Designing a minibinder for a DUF1320 domain-containing protein

Target, a DUF1320 domain-containing protein: MGNYIDSTLLTERMTESRLDSLCKVSGTAKTALLESVITRAESLIDGYAATRYQTPLPSNDLTEEWALAIAEYELYKRGAGAEVPPKIKQSYDGTIALLKDLSAGILTIPSDPKPEPLNSSGSSITVKSSDALMNDENMHGF

Starting binder: SDNLEGMTLEEFMENMKLLFQMFSDEINAGGLSEKDRLSKIKEAIETMTLAVKLFIEAKRKAQ

All structures and binding effects here are computed, and would need experiments to confirm them.

Problem: Following the binder swaps phenylalanine 12 to tryptophan and leucine 54 to valine, how does the variant compare with its parent, the starting binder?

Solution: It is predicted to bind worse, so the parent stays. Trp12 gains a hydrogen bond to target Thr28, but in helix 2 the shorter Val54 loses target Ala32 while keeping Thr28 and Thr31. The lost packing may outweigh the new bond, though neither swap is tested alone.

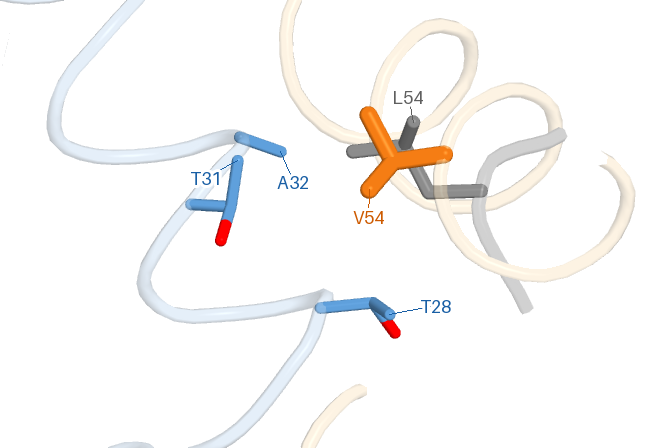
Leucine 54 to valine, with the old side chain gray, the new one orange, and target Thr28, Thr31 and Ala32 blue. These views use one predicted model apiece and draw its polar contacts as dashes; the text goes by what most predictions agree on, which may be fewer bonds.

Problem: Is a variant with threonine 47 to isoleucine and leucine 50 to glutamine likely to gain or lose affinity?

Solution: It is predicted to lose a great deal, and is dropped. In the parent's helix 2, Thr47 hydrogen-bonds to target Ser36, and Leu50 rests against target Ala32 and Glu35. The variant cannot be placed reliably, perhaps because isoleucine lacks the hydroxyl and polar glutamine suits alanine's methyl group poorly.

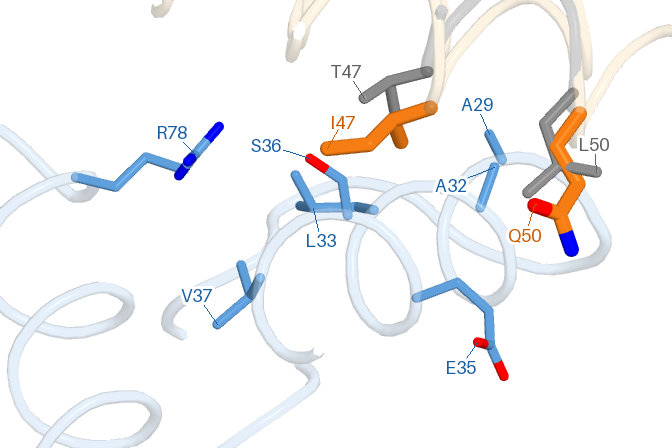
Threonine 47 to isoleucine and leucine 50 to glutamine, overlaid on the parent's pose near target Ala32, Glu35 and Ser36.

Problem: In the computational model, do glycine 6 to asparagine and leucine 18 to valine tighten or loosen the complex?

Solution: They tighten the modelled complex, and this variant becomes the parent. In helix 1, Val18 keeps leucine's contact with target Val25 and adds Lys24, while binder Leu4 now meets target Gly27. Loop position 6 has no lasting contact before or after, although an indirect contribution is possible.

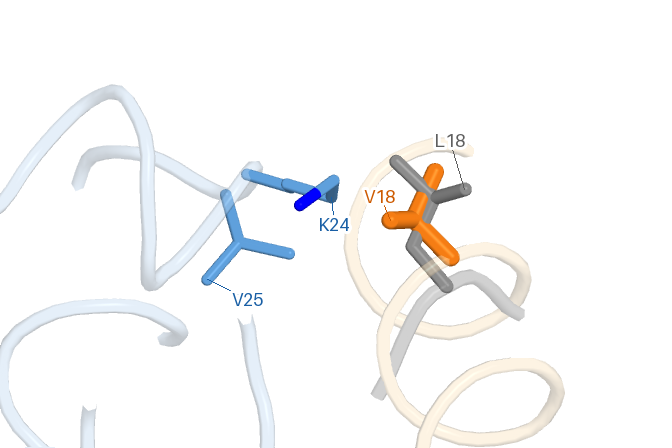
Leucine 18 to valine, beside target Lys24 and Val25.

Problem: If we swap phenylalanine 12 to tyrosine and methionine 22 to leucine, does the binder hold on any differently?

Solution: Yes, its predicted hold weakens, and the parent stays. Either ring at position 12 only grazes target Thr28. Further along helix 1, Met22 lies against target Cys23 and Arg78, whereas Leu22 meets Lys24 instead. Methionine's longer, flexible chain may fit this spot better.

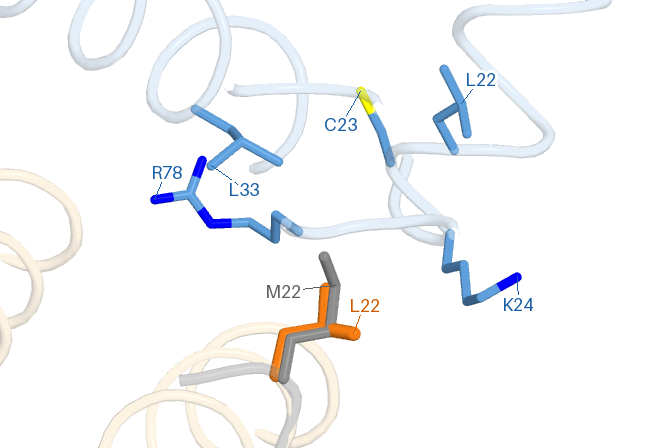
Methionine 22 to leucine, near target Cys23, Lys24 and Arg78.

Problem: Following glutamate 43 to arginine and glutamate 46 to aspartate, how does binding compare with the parent's?

Solution: Predicted binding is far worse, and both swaps are discarded. In helix 2, the parent's Glu43 forms salt bridges with target Arg40 and Arg78, while its Glu46 makes no consistent contact. No dependable pose emerges, but a positive charge facing those arginines would plausibly be repelled.

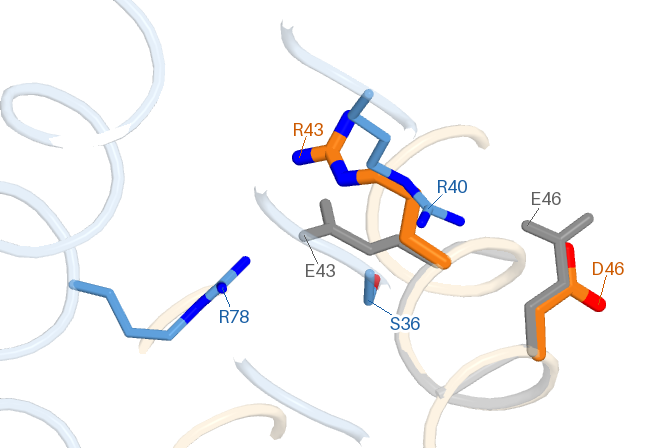
Glutamate 43 to arginine and glutamate 46 to aspartate, overlaid on the parent's pose near target Ser36, Arg40 and Arg78.

Problem: Is affinity likely to rise or fall with leucine 50 to phenylalanine and phenylalanine 55 to tyrosine?

Solution: It is predicted to fall sharply, so the parent stays. The parent's Leu50 sits against target Ala32, and its Phe55 brushes target Thr28. Larger side chains may crowd this face of helix 2, but the variant's placement is too uncertain to tell.

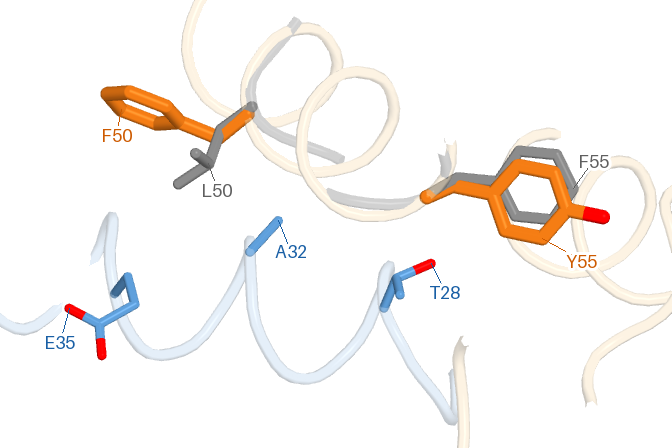
Leucine 50 to phenylalanine and phenylalanine 55 to tyrosine, overlaid on the parent's pose near target Thr28, Ala32 and Glu35.

Problem: Do leucine 19 to alanine and glutamate 46 to tyrosine tighten or loosen the modelled complex?

Solution: They loosen it greatly in the model, leaving no reliable pose, and are dropped. The parent's Leu19, in helix 1, covers target Val25 and Leu33, a hydrophobic patch that alanine is probably too short to reach. Binder Glu46 has no regular partner, though tyrosine there could also do harm.

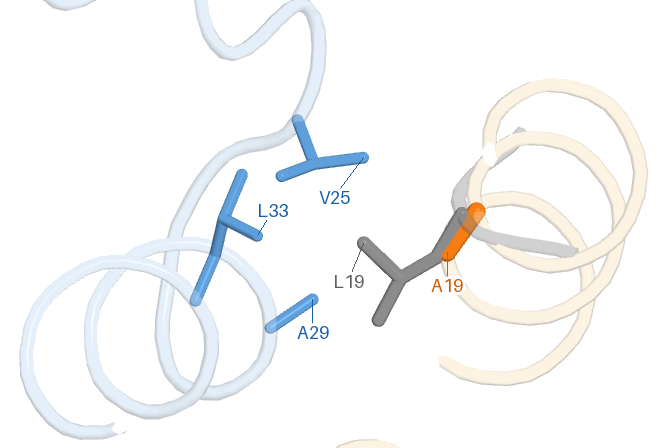
Leucine 19 to alanine, overlaid on the parent's pose near target Val25, Ala29 and Leu33.

Problem: If we swap glutamate 43 to valine and threonine 47 to phenylalanine, does the binder's hold change?

Solution: Yes, it is predicted to be far weaker, and the parent stays. Valine cannot reproduce Glu43's salt bridges to target Arg40 and Arg78, nor phenylalanine Thr47's hydrogen bond to target Ser36. These losses are a likely cause, though the model finds no convincing arrangement to inspect.

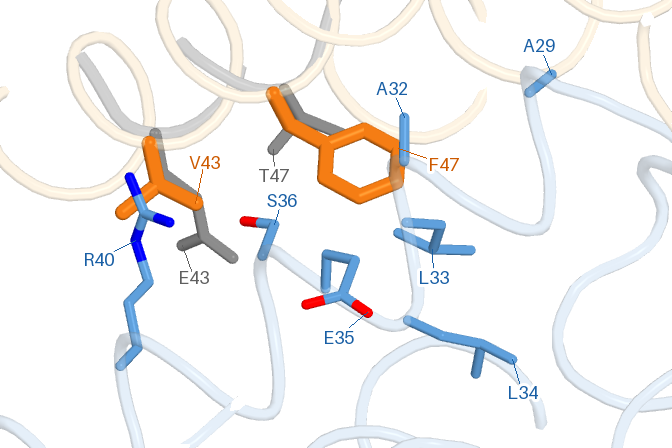
Glutamate 43 to valine and threonine 47 to phenylalanine, overlaid on the parent's pose near target Ala32, Leu33, Ser36 and Arg40.

Problem: Following methionine 7 to glutamate and lysine 17 to serine, how does the variant compare with the parent?

Solution: It is predicted to bind far better, and becomes the parent. In the binder's loop, Met7 simply leans on target Gly27. Glu7 keeps that contact and hydrogen-bonds to both the backbone and side chain of target Thr28. That threonine lies at the start of a helix, where exposed backbone amides often welcome a carboxylate, which may explain the gain. Position 17 in helix 1 stays uninvolved with the target, but its share is not isolated.

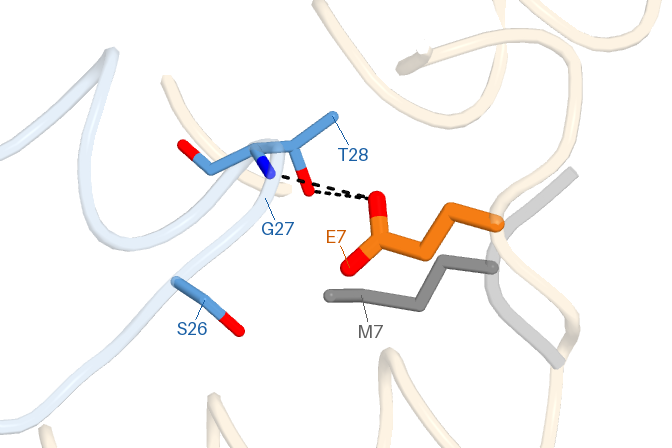
Methionine 7 to glutamate, beside target Ser26, Gly27 and Thr28.

Problem: Is a variant with glutamate 43 to lysine and leucine 50 to histidine likely to gain or lose affinity?

Solution: It is expected to lose affinity, and is set aside. Lys43 gives up the salt bridges to target Arg40 and Arg78 and puts a positive charge near Arg40. His50 still touches target Ala32 and adds a hydrogen bond to Glu35, apparently too little to compensate.

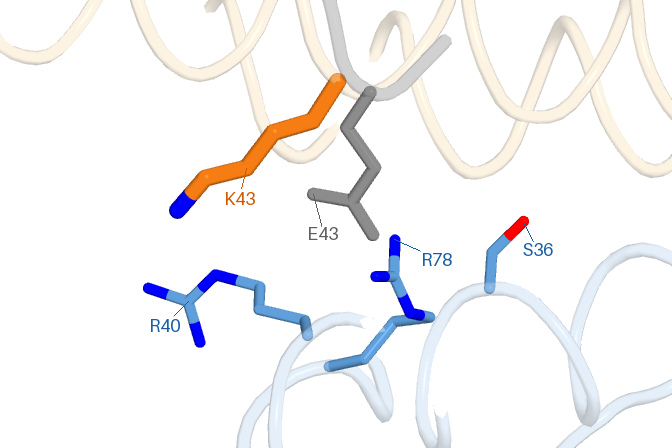
Glutamate 43 to lysine, near target Ser36, Arg40 and Arg78.

Problem: In the model, do threonine 47 to leucine and alanine 51 to isoleucine tighten or loosen the complex?

Solution: They loosen the modelled complex, so the parent stays. In helix 2, Ile51 presses against target Thr28, Ala29 and Ala32, which alanine only skims. Leu47 keeps target Ala32 and Leu33 but loses the hydrogen bond to Ser36, and binder Leu19 leaves target Leu33. Extra bulk seems a poor trade for those contacts.

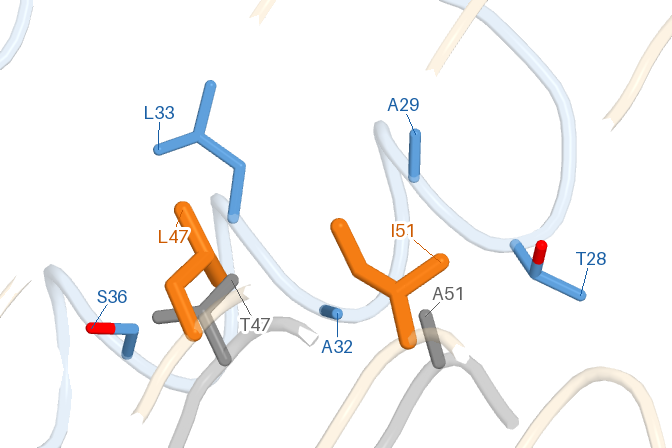
Threonine 47 to leucine and alanine 51 to isoleucine, near target Thr28, Ala29, Ala32, Leu33 and Ser36.

Problem: If we swap leucine 4 to tyrosine and leucine 19 to phenylalanine, does the binder hold on any differently?

Solution: Yes, its computed hold slackens, and neither swap is kept. In the loop, Tyr4 retains target Gly27 and Thr28 and adds a hydrogen bond to Thr31. Phe19, however, loses leucine's close fit against target Ala29 and Leu33, and binder Met22 and Glu43 both disengage from target Arg78. The ring at 19 may fit poorly enough to disturb its surroundings.

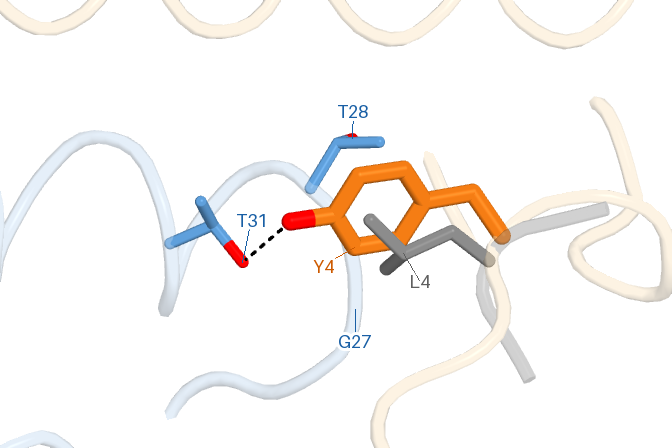
Leucine 4 to tyrosine, beside target Gly27, Thr28 and Thr31.

Problem: Following glutamate 26 to asparagine and glutamate 43 to arginine, how does binding compare with the parent's?

Solution: Predicted binding is worse, and the parent stays. In helix 1, Glu26 forms a salt bridge with target Arg78, whereas Asn26 finds no stable partner. Arg43 trades its position's salt bridges for a like charge beside target Arg40. Both changes remove attraction to the target's arginines, the probable cause.

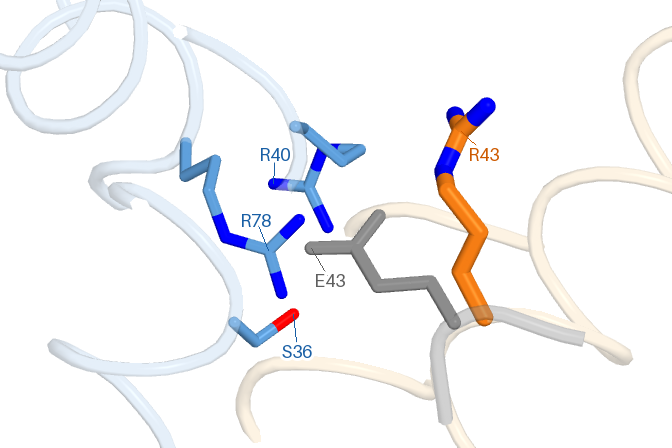
Glutamate 43 to arginine, near target Ser36, Arg40 and Arg78.

Problem: Is affinity likely to rise or fall with leucine 4 to phenylalanine and glutamate 7 to alanine?

Solution: It is predicted to fall, and the variant is dropped. Phe4 exchanges target Gly27 for Thr31, and Ala7 cannot make glutamate's hydrogen bonds to target Thr28. The binder shifts, its Asn15 leaving target Ser26 to bond with Thr28. This suggests that the parent's loop helps anchor the pose.

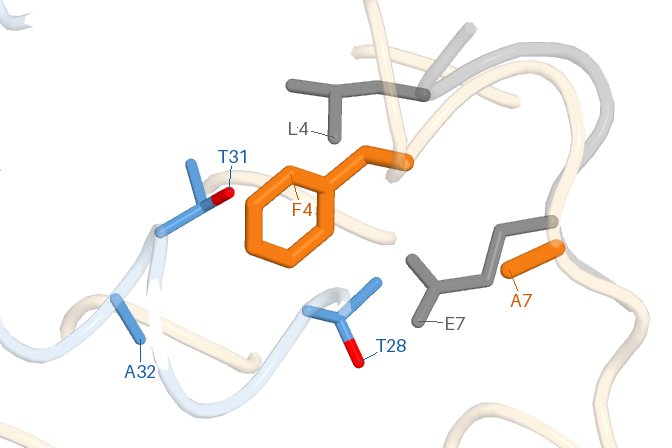
Leucine 4 to phenylalanine and glutamate 7 to alanine, with the parent overlaid on the new pose near target Thr28, Thr31 and Ala32.

Problem: Do glutamate 7 to tyrosine and alanine 51 to glutamate tighten or loosen the modelled complex?

Solution: The modelled complex is much looser, so the parent stays. Tyrosine removes the carboxylate that bonds to target Thr28, while Glu51 brings bulk and charge where alanine lightly touches target Thr28, Ala29 and Ala32. Either could be responsible, and there is no trustworthy pose to consult.

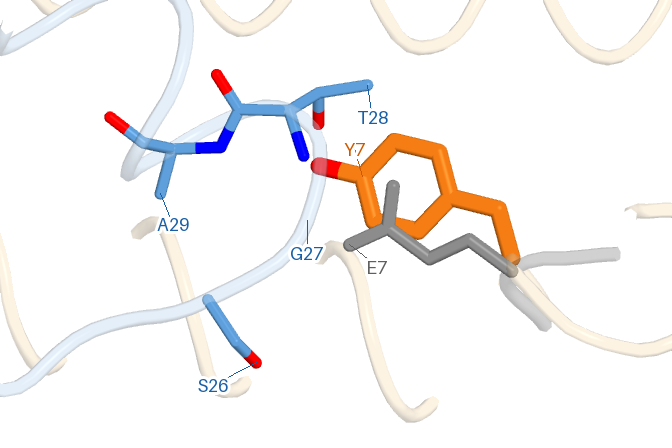
Glutamate 7 to tyrosine, overlaid on the parent's pose near target Ser26, Gly27, Thr28 and Ala29.

Problem: If we swap asparagine 15 to aspartate and serine 39 to glutamate, does the binder's hold change?

Solution: Not really; predicted binding is about the same, and the parent is retained. In helix 1, Asp15 preserves the packing against target Val25 and Ser26 and the hydrogen bonds to Ser26, probably because it is shaped like asparagine. In helix 2, Ser39 scarcely reaches target Arg40, and Glu39 makes no lasting contact.

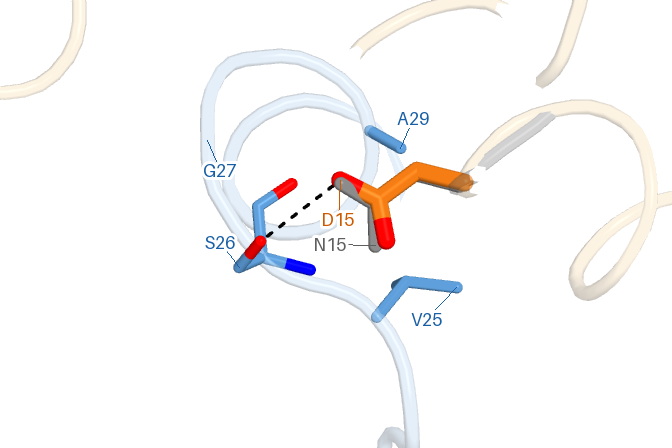
Asparagine 15 to aspartate, with the parent overlaid on the new pose near target Val25, Ser26, Gly27 and Ala29.

The best design overall is: SDNLENETLEEFMENMSVLFQMFSDEINAGGLSEKDRLSKIKEAIETMTLAVKLFIEAKRKAQ

It carries glycine 6 to asparagine, methionine 7 to glutamate, lysine 17 to serine and leucine 18 to valine. It is predicted to bind far better than the starting binder, with a confidently modelled interface.

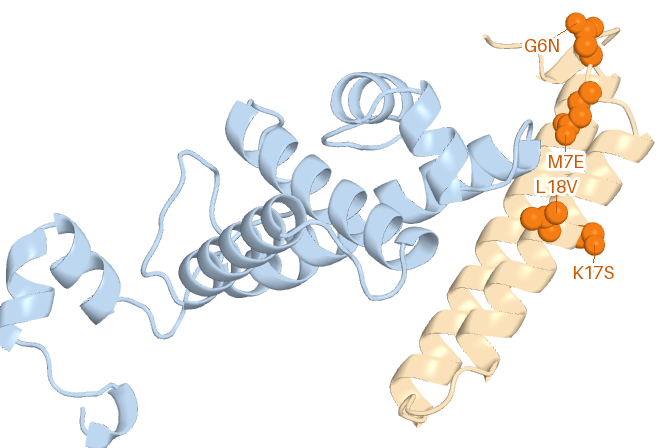
The final complex, with the target pale blue, the binder pale orange and the side chains that differ from the start as orange spheres.

Because every swap comes paired with another, the lessons for single positions are inferences. Around the target's loop and the start of the following helix, the predictions favor hydrogen-bonding side chains: glutamate at binder position 7 for target Thr28, and asparagine or aspartate at 15 for target Ser26. They also favor glutamates at binder positions 26 and 43, facing the positive patch of target Arg40 and Arg78, and threonine at 47, offering a hydroxyl to target Ser36.

Elsewhere they favor moderately sized hydrophobic side chains on the binder: Leu4 against target Gly27 and Thr28, Val18 against target Val25, Leu19 against target Ala29 and Leu33, Met22 against target Cys23 and Arg78, and Leu50 and Leu54 around target Ala32. They argue against a positive charge at binder position 43, losing the carboxylate at 7 or the hydroxyl at 47, shortening 19 or 54, enlarging 51, and placing aromatic rings at 4, 19, 47 or 50.